The target is a transferase from a Candidatus Bathyarchaeota archaeon.

Target sequence: MEKVVIIGAGGFGREILDIFIAENKVSQKWKVLGFVDENPKLHGQILNGYPVLGSFDWFKTINSKEVKVVVAIGDNKVRKKVVEKAKDQGLAFCNIVHPSVIMTPFVSMGEGVIITAGVILTNRIKIGNHVIINLDVTIGHDTVIEDFVNLNPGVHINGNNKIGEGTYIGSGAVTIQDISIGKWSIVGAGAVVIRDVPDSVVAVGVPAEVKKALKKPVEV

Starting minibinder: MIDFDRFTDEQLRAMQEAAIDRIQELYQDPDNPEENERLAQRYLRDVTRIYPVLLRQYEEREARQ

In silico complex, binder last:
Amino acid sequence: MEKVVIIGAGGFGREILDIFIAENKVSQKWKVLGFVDENPKLHGQILNGYPVLGSFDWFKTINSKEVKVVVAIGDNKVRKKVVEKAKDQGLAFCNIVHPSVIMTPFVSMGEGVIITAGVILTNRIKIGNHVIINLDVTIGHDTVIEDFVNLNPGVHINGNNKIGEGTYIGSGAVTIQDISIGKWSIVGAGAVVIRDVPDSVVAVGVPAEVKKALKKPVEV
Amino acid sequence: MIDFDRFTDEQLRAMQEAAIDRIQELYQDPDNPEENERLAQRYLRDVTRIYPVLLRQYEEREARQ
Repeated sequence: MEKVVIIGAGGFGREILDIFIAENKVSQKWKVLGFVDENPKLHGQILNGYPVLGSFDWFKTINSKEVKVVVAIGDNKVRKKVVEKAKDQGLAFCNIVHPSVIMTPFVSMGEGVIITAGVILTNRIKIGNHVIINLDVTIGHDTVIEDFVNLNPGVHINGNNKIGEGTYIGSGAVTIQDISIGKWSIVGAGAVVIRDVPDSVVAVGVPAEVKKALKKPVEV
Repeated sequence: MIDFDRFTDEQLRAMQEAAIDRIQELYQDPDNPEENERLAQRYLRDVTRIYPVLLRQYEEREARQ
């Protein structure tokens, strides 16, 4: 069984624990050791039978080559920073995919990917690193999802789309075919995207329109 | 009380993992859930006490490089 620690002991972290448990019912693959979280109020807690082990420096107490981690942090900018810390410690990442997910063998994934219940992935899809694909998302053929993208519950991405690094797609948003959405943008919940969206903007509505520009994240 | 400073890094890591395993076993046992919670918290205290010792041993190894 593979040893795993969940980074992030909040509500999303507990949801990710539930996916590990669900997969273990199908195939006993994972030995979840517990959680790591920087909030000291969570230290000394046991969450559904799994301890909050400590802060990030807890990884110095083990042979880091013997565990894998998943970063269960919804905020994609914070998730990126935590991933960089984990890489600096030499930690390896696992992918976690809910057993209800439907996907073909023609889907590729990077590392640290989280795919939750009810997701349907079709044909020739490329998923980057540290992507979160949440409940009931569908992704059409030939679509590329870049690193650190969030696809929130009920998002439907049509075919031949490209979703740029770090972009956040709000719950229930949909795209048509042949759309590019830029990097580090926000698409509002329930938006209907019928035109390309630039980098570093907020786009909302039906049809989605750019409402403001955002500051770009600092390059690492 | 156990003096964790008397153990090697390898022994402490094994004790930490055993305590984690015990916590999970206690939570899955439907008999005496209140007592099992109290026992699980005692094992968590062991994990918490082992942590700074392991971290100190790590820092000592790093200082020798």

No measurements lie behind the structures or binding outcomes described here; all are computed predictions.

The starting design serves as the baseline for A40E/Y51E. Binder A40 grazes target I46, while binder Y51 lies against target G54, D57, W58 and T61 and hydrogen-bonds to S55 and the W58 backbone. Predicted binding is far down on the baseline. The mutant has no reliably modelled position on the target. Putting a charge in place of a well-packed ring is the likely cause, though A40E may contribute.

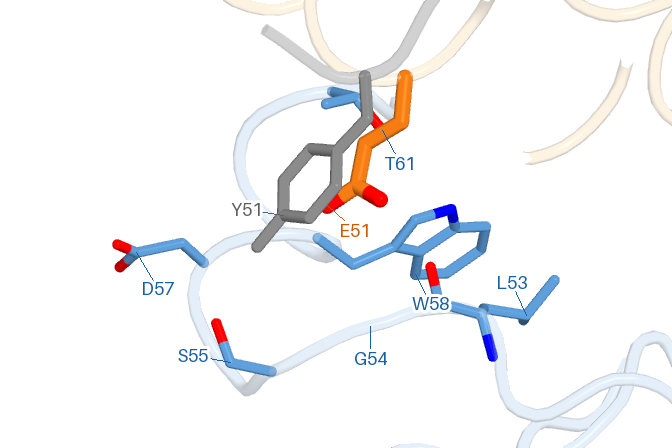
Y51E near target S55, D57, W58 and T61, with the old side chain in gray, the new one in orange and target residues in blue. Here and below, any dashes link polar atoms that lie close in one sampled model; the text follows the consensus of the predictions, so the two can differ.

In Q24M/L54N, the binder's original glutamine hydrogen-bonds to the backbone of target V32 and rests on Y50, and its leucine meets target T61. The predicted call is greatly reduced binding. No dependable complex emerges. Methionine cannot donate the amide's hydrogen bond, and asparagine offers less nonpolar surface than leucine, so either swap could be responsible.

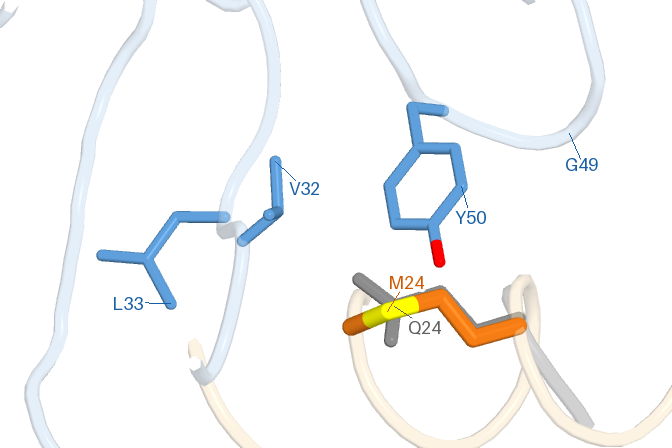
Q24M beside target V32, L33 and Y50.

The mutant R13L/Q41D replaces an arginine lying against target T61 and I62 and a glutamine that skims target G44 and I46. Put simply, the binder is expected to stick about as before, and the baseline stays. Binder L13 only brushes the arginine's partners, D41 keeps a faint touch on target I46, and binder I23 loses target P51. The close packing of R13 thus seems dispensable.

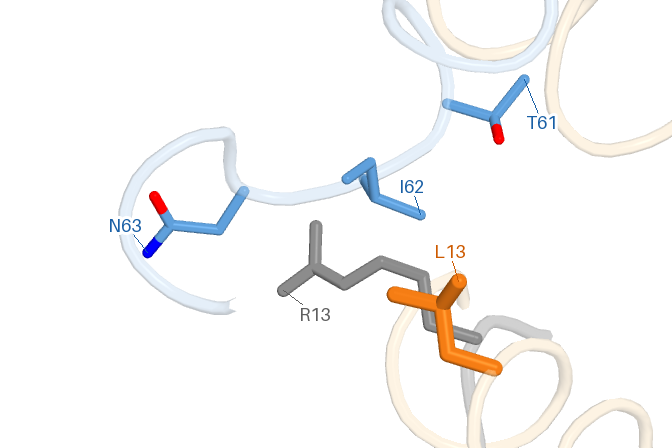
R13L beside target T61, I62 and N63.

Two changes are made to the binder in Y27R/Y58Q. Its Y27 covers target loop residues I46 and G49, and its Y58 leans on target K60. The computed outcome for binding is a steep decline. The mutant cannot be placed with confidence. Flat rings can shield both loop backbone and a lysine's hydrocarbon stem, a job that flexible polar side chains probably do less well at one or both sites.

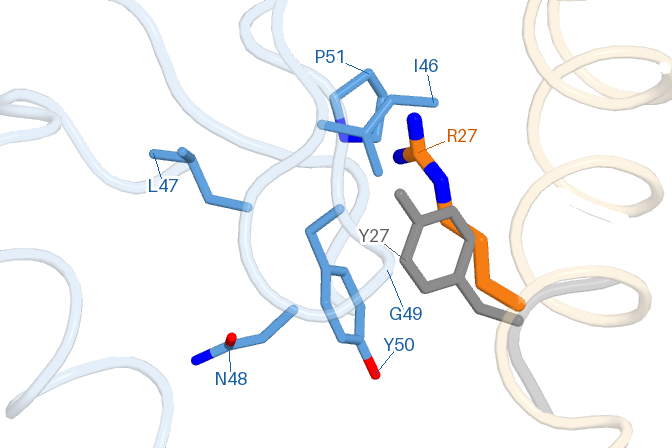
Y27R, laid onto the baseline's pose, near target I46, N48 and G49.

I20P/L54I alters both binder helices: I20, in the first, nestles against target L33 and L53, and L54, in the second, against target T61. Modelled binding falls far below the baseline. No trustworthy bound arrangement is found. Proline is the main suspect, since it lacks the backbone NH that a helix needs, but the branched isoleucine at 54 may also fit poorly.

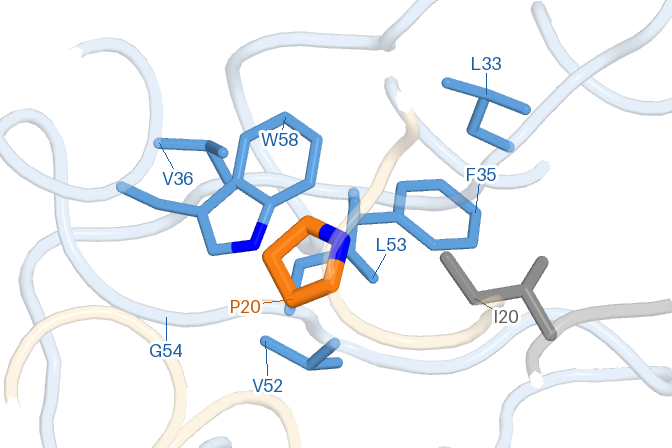
I20P, superimposed on the baseline's pose, near target L33, L53 and W58.

F7Y/T48Q changes a binder loop residue and a second-helix residue, neither in steady contact with the target. The prediction is greatly enhanced binding, and this mutant becomes the baseline. Binder Y7 still makes no lasting contact, while Q48 just reaches target H43 and G44. Glutamine's greater length and better helix-forming tendency may help, but such light contacts do not explain so large a gain, and neither swap can be credited alone.

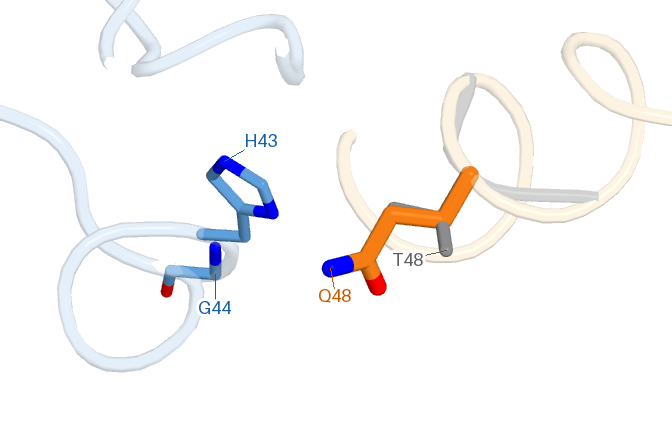
T48Q beside target H43 and G44.

Q16N/A40S acts on binder Q16, which both hydrogen-bonds to and lies against target W58, and on binder A40, at the fringe of target I46. In short, the mutant is predicted to stick less tightly. Binder N16 hardly reaches the tryptophan, and S40 remains marginal. Binder I20 gains target P51, while binder R13 loses target I62. Asparagine keeps the amide but is one carbon shorter, apparently too short to preserve the hydrogen bond.

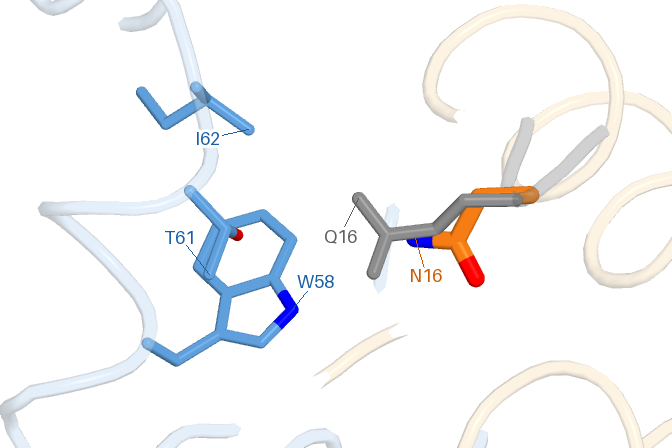
Q16N near target W58, T61 and I62.

The binder next receives Q16L/I23N, replacing that same partner of target W58 and an isoleucine seated on target I46 and P51. The expected result is a severe decline in binding. The complex is too uncertain for contacts to be read. Both swaps plausibly mismatch their surroundings: leucine cannot make the side-chain hydrogen bond, and asparagine brings a polar group to a nonpolar patch.

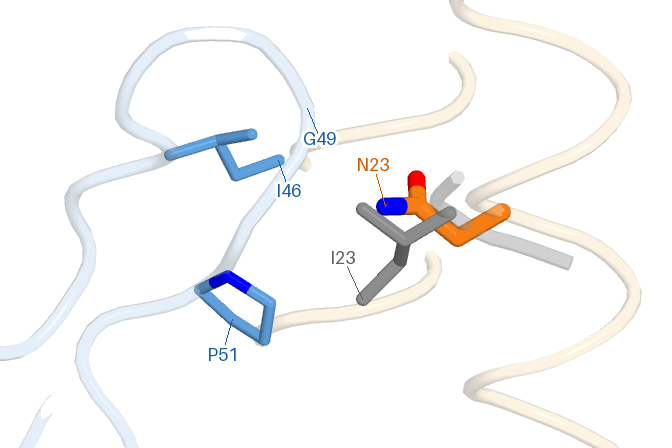
I23N, laid onto the baseline's pose, near target I46, G49 and P51.

L44V/L54V shortens two binder leucines, the first touching target G44 and I46 and the second target T61. Against the baseline, predicted binding is sharply down. The valines keep those partners, and binder R13 and Q48 settle against target T61 and G44 respectively, but binder Y51 loses its hydrogen bond to the target's W58 backbone. Valine's shorter reach and weaker helix preference may unsettle the second helix even while most contacts persist.

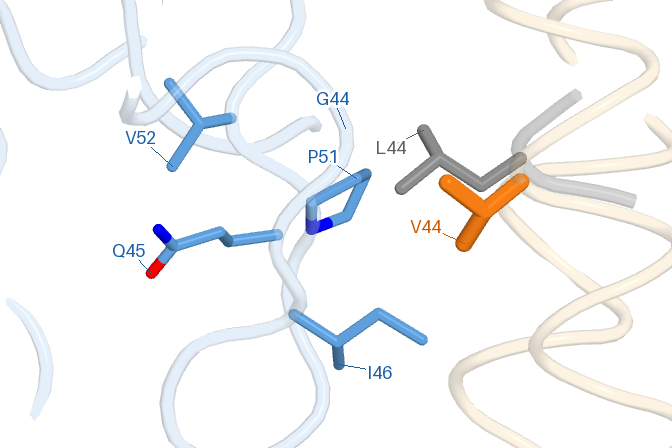
L44V near target G44, I46 and P51.

In R13S/Y27W, the outgoing binder arginine rests on target I62, and the tyrosine spans target I46, N48 and G49. The predicted call is reduced binding. Binder S13 merely grazes target T61. The new tryptophan covers target N48 and G49 and hydrogen-bonds to the N48 backbone, but leaves I46. The added bond apparently fails to repay the packing lost at one or both positions.

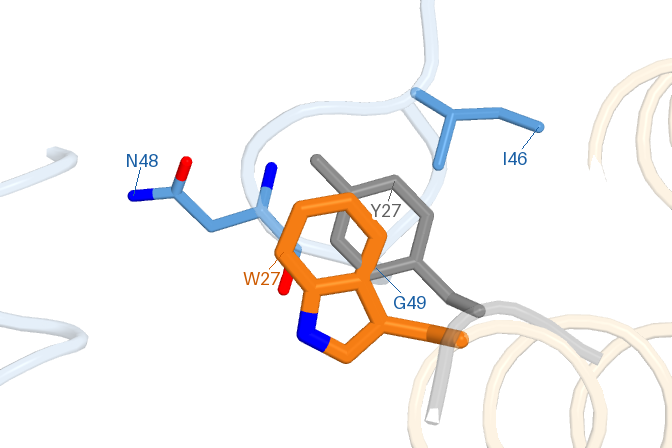
Y27W beside target I46, N48 and G49.

Q41E/Y51H involves binder Q41, lightly touching target G44 and I46, and binder Y51, set among target G54, D57, W58 and T61 with hydrogen bonds to S55 and the W58 backbone. Put simply, the mutant is expected to hold far less tightly. Binder H51 retains only packing against target W58, and binder E41 skims target I46. The hydrogen bond from binder Q16 to target W58 disappears, as does the contact of binder L55 with target D57. The smaller, more polar ring probably underfills the site, although the new charge at 41 could add to the cost.

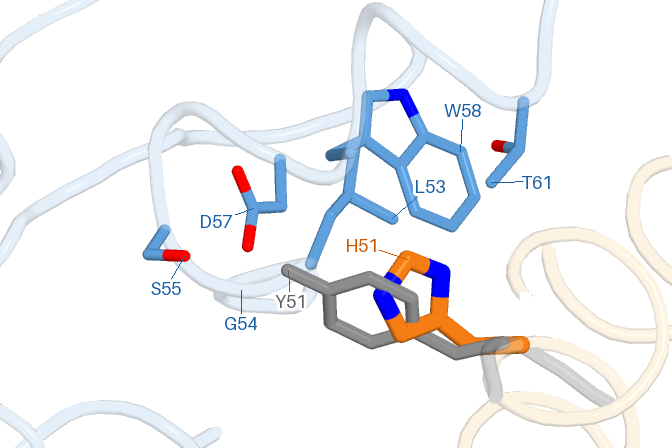
Y51H among target G54, S55, D57, W58 and T61.

The swaps Y27A/Y51F are made to two binder tyrosines, one covering target I46, N48 and G49, the other packed and hydrogen-bonded beside target W58. The computed outcome is essentially no change in binding, and the baseline is kept. Binder A27 touches only target G49. Binder F51 lacks the hydrogen bonds but still meets target D57, W58 and T61, while binder L55 loses target D57. Unless the swaps offset each other, the six-membered ring at 51 matters more than its hydroxyl, and the ring at 27 is optional.

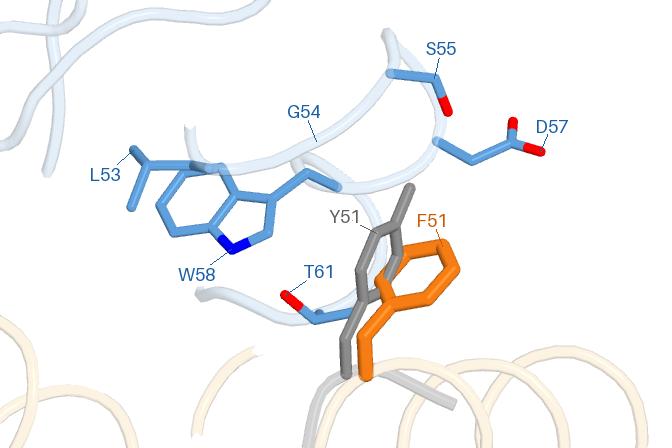
Y51F among target S55, D57, W58 and T61.

Y27A/Y58L again removes the ring over target I46, N48 and G49, now along with the binder tyrosine lying on target K60. Predicted binding is down relative to the baseline. Binder A27 keeps target G49, binder L58 still meets target K60, and binder L55 gains target T61. Since Y27A is tolerated alongside Y51F, suspicion falls on Y58L: leucine may cover the lysine's stem less well than an aromatic face does.

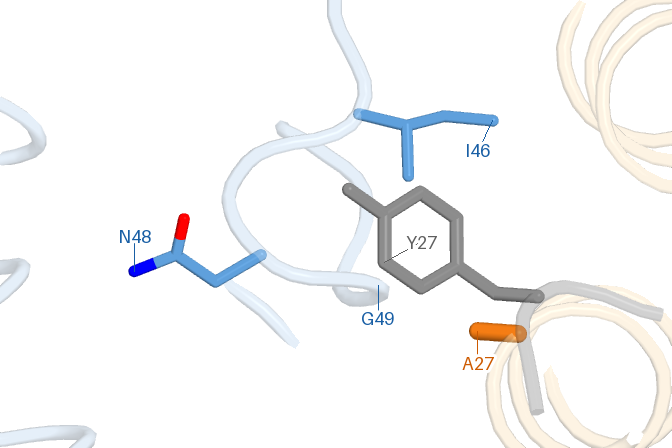
Y27A beside target I46, N48 and G49.

Y27W/L44I changes two binder residues facing one target loop, where the tyrosine contacts I46, N48 and G49 and the leucine contacts G44 and I46. The prediction is that the pair reduces binding. Both replacements keep these partners; the tryptophan adds a hydrogen bond to the target's N48 backbone, and the isoleucine reaches target P51. Binder Q48 closes on target G44, but binder I23 loses target P51. The contacts do not readily explain the decline, though the altered shapes may crowd their neighbours.

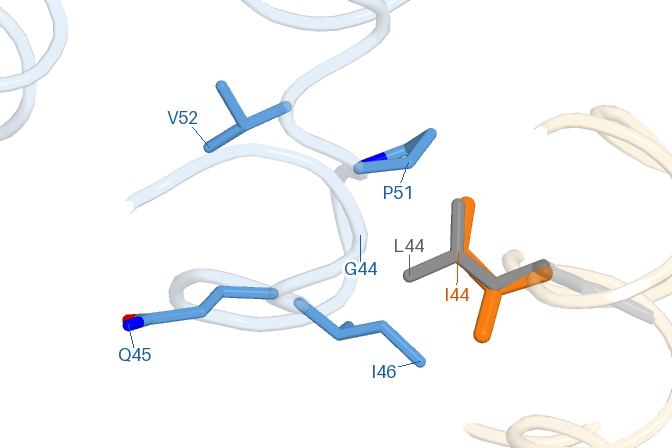
L44I near target G44, I46 and P51.

Q16I/Q24F exchanges two binder glutamines, one hydrogen-bonded to target W58, the other bonded to the backbone of target V32 and resting on Y50. In plain terms, the modelled binder sticks much less tightly. Binder I16 has no persistent contact, and F24 keeps only the packing against target Y50. Extra hydrophobic surface seems a poor substitute for well-placed amides, though the loss cannot be divided between the two sites.

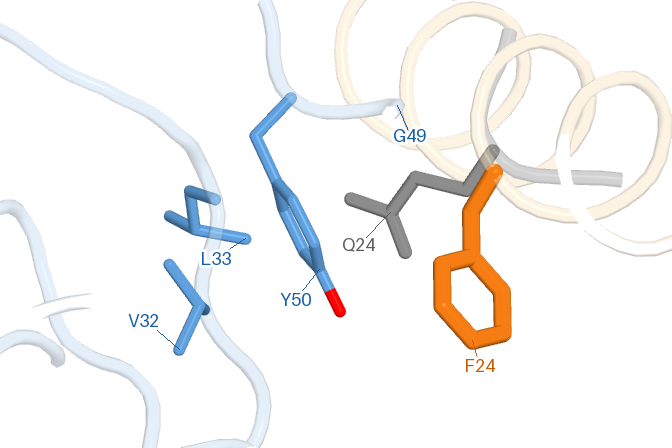
Q24F beside target V32, L33 and Y50.

The binder is changed by I20M/Y27F. Its I20 sits on target L33 and L53, and its Y27 on target I46, N48 and G49. The predicted outcome is a large decline in binding. The methionine keeps target L53 but trades L33 for W58, the phenylalanine gives up target N48, and binder I23 loses target P51. Because even alanine can be tolerated at 27, the likelier cause is that flexible methionine fits the target's leucine pair less snugly than isoleucine.

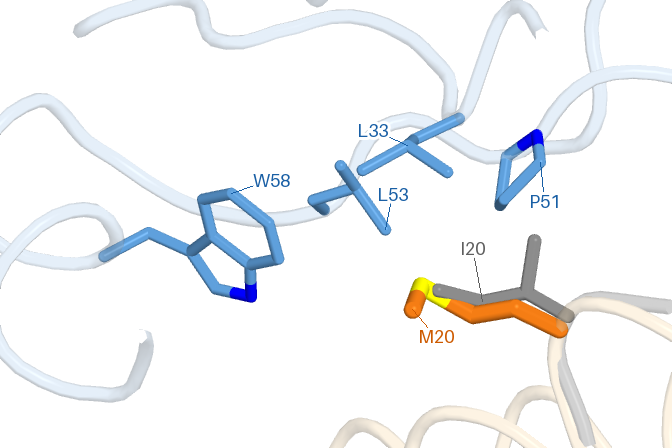
I20M among target L33, P51, L53 and W58.

E17K/Y27W reverses the charge of a binder glutamate that forms salt bridges with target K3 and K31, and enlarges the ring over target I46, N48 and G49. Computed binding drops below the baseline. Binder K17 scarcely touches target K3, and the tryptophan bonds to the target's N48 backbone while leaving I46. Binder Q24 gains a hydrogen bond to target K31, and binder Y51 loses its bond to the target's W58 backbone. Placing a lysine opposite lysines is probably costly, but Y27W may share the blame.

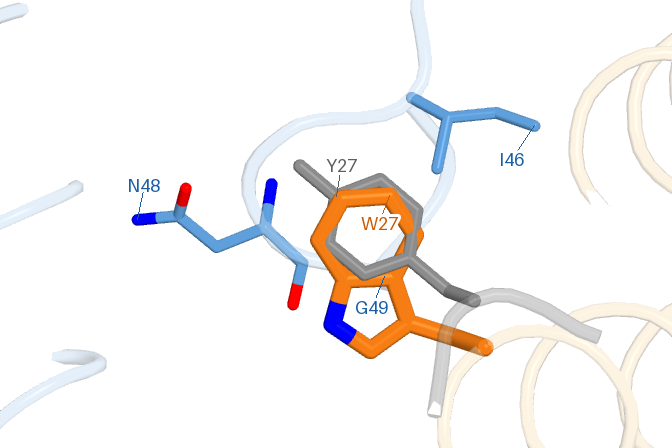
Y27W near target I46, N48 and G49.

P52A/E59R replaces two residues of the binder's second helix, neither with a lasting target contact. The predicted call is enhanced binding, and the mutant becomes the baseline. Binder R59 forms a salt bridge with target D57, while binder A52 still has no steady contact. Binder I20 gains target P51, and binder L55 shifts from target K60 to T61. Pairing a positive charge with the aspartate plausibly helps, as may relieving the helix of a proline; their shares cannot be separated.

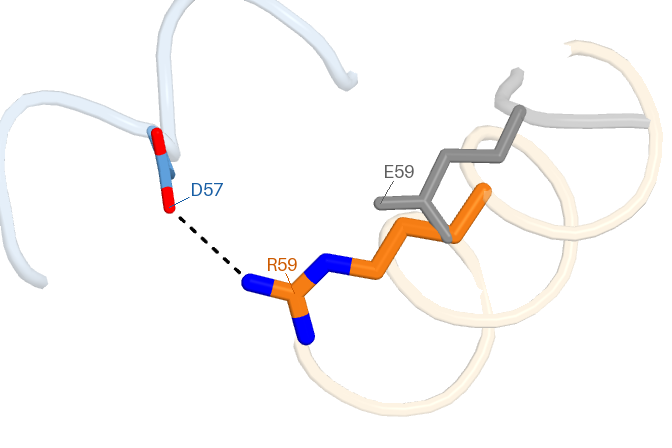
E59R beside target D57.

The best design overall carries F7Y/T48Q/P52A/E59R and is predicted to bind far better than the start. In its confidently modelled interface, binder Q48 hydrogen-bonds to the backbone of target H43, and binder R13 to that of target T61.

Final sequence: MIDFDRYTDEQLRAMQEAAIDRIQELYQDPDNPEENERLAQRYLRDVQRIYAVLLRQYREREARQ

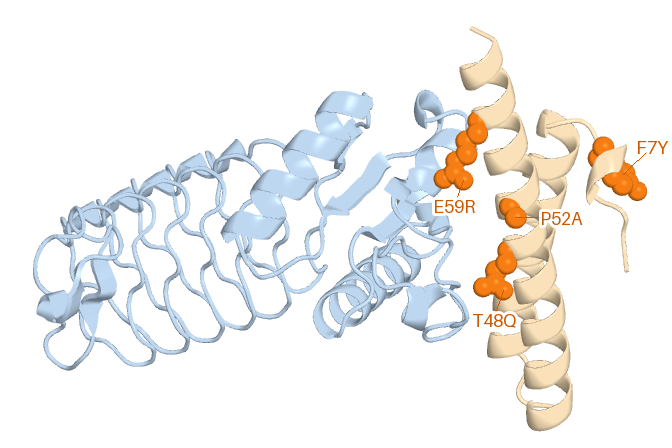
The whole final complex, with the target in pale blue, the binder in pale orange and the side chains that differ from the start as orange spheres.

For this target, the predictions favor two helices that present closely fitted nonpolar side chains bordered by long polar ones. Because every mutant carries paired swaps, the preferences of single positions are inferences. The core appears to need isoleucine at binder position 20 against target L33 and L53, and tyrosine, or perhaps phenylalanine, at binder position 51 against target W58. Around these, the favored design keeps binder I23 and L44 on target I46, binder L54 and L55 on target T61, and the ring of binder Y58 on target K60.

At the polar border, the predictions favor glutamines at binder positions 16, 24 and 48, reaching target W58 and the backbones of target V32 and H43 respectively. They also favor complementary charges, with binder E17 facing target K3 and K31, binder D21 facing target K31, and binder R59 facing target D57. Binder positions 13 and 27 allow some latitude, accepting leucine and alanine respectively, although every mutant with tryptophan at 27 is predicted to bind less well despite its extra hydrogen bond. The predictions argue against proline within the helices, charged or smaller polar residues at 51, shortened or hydrophobic replacements for the glutamines at 16 and 24, a positive charge at 17, and reshaping the aliphatic residues at 20, 44 and 54, even by swaps that look conservative.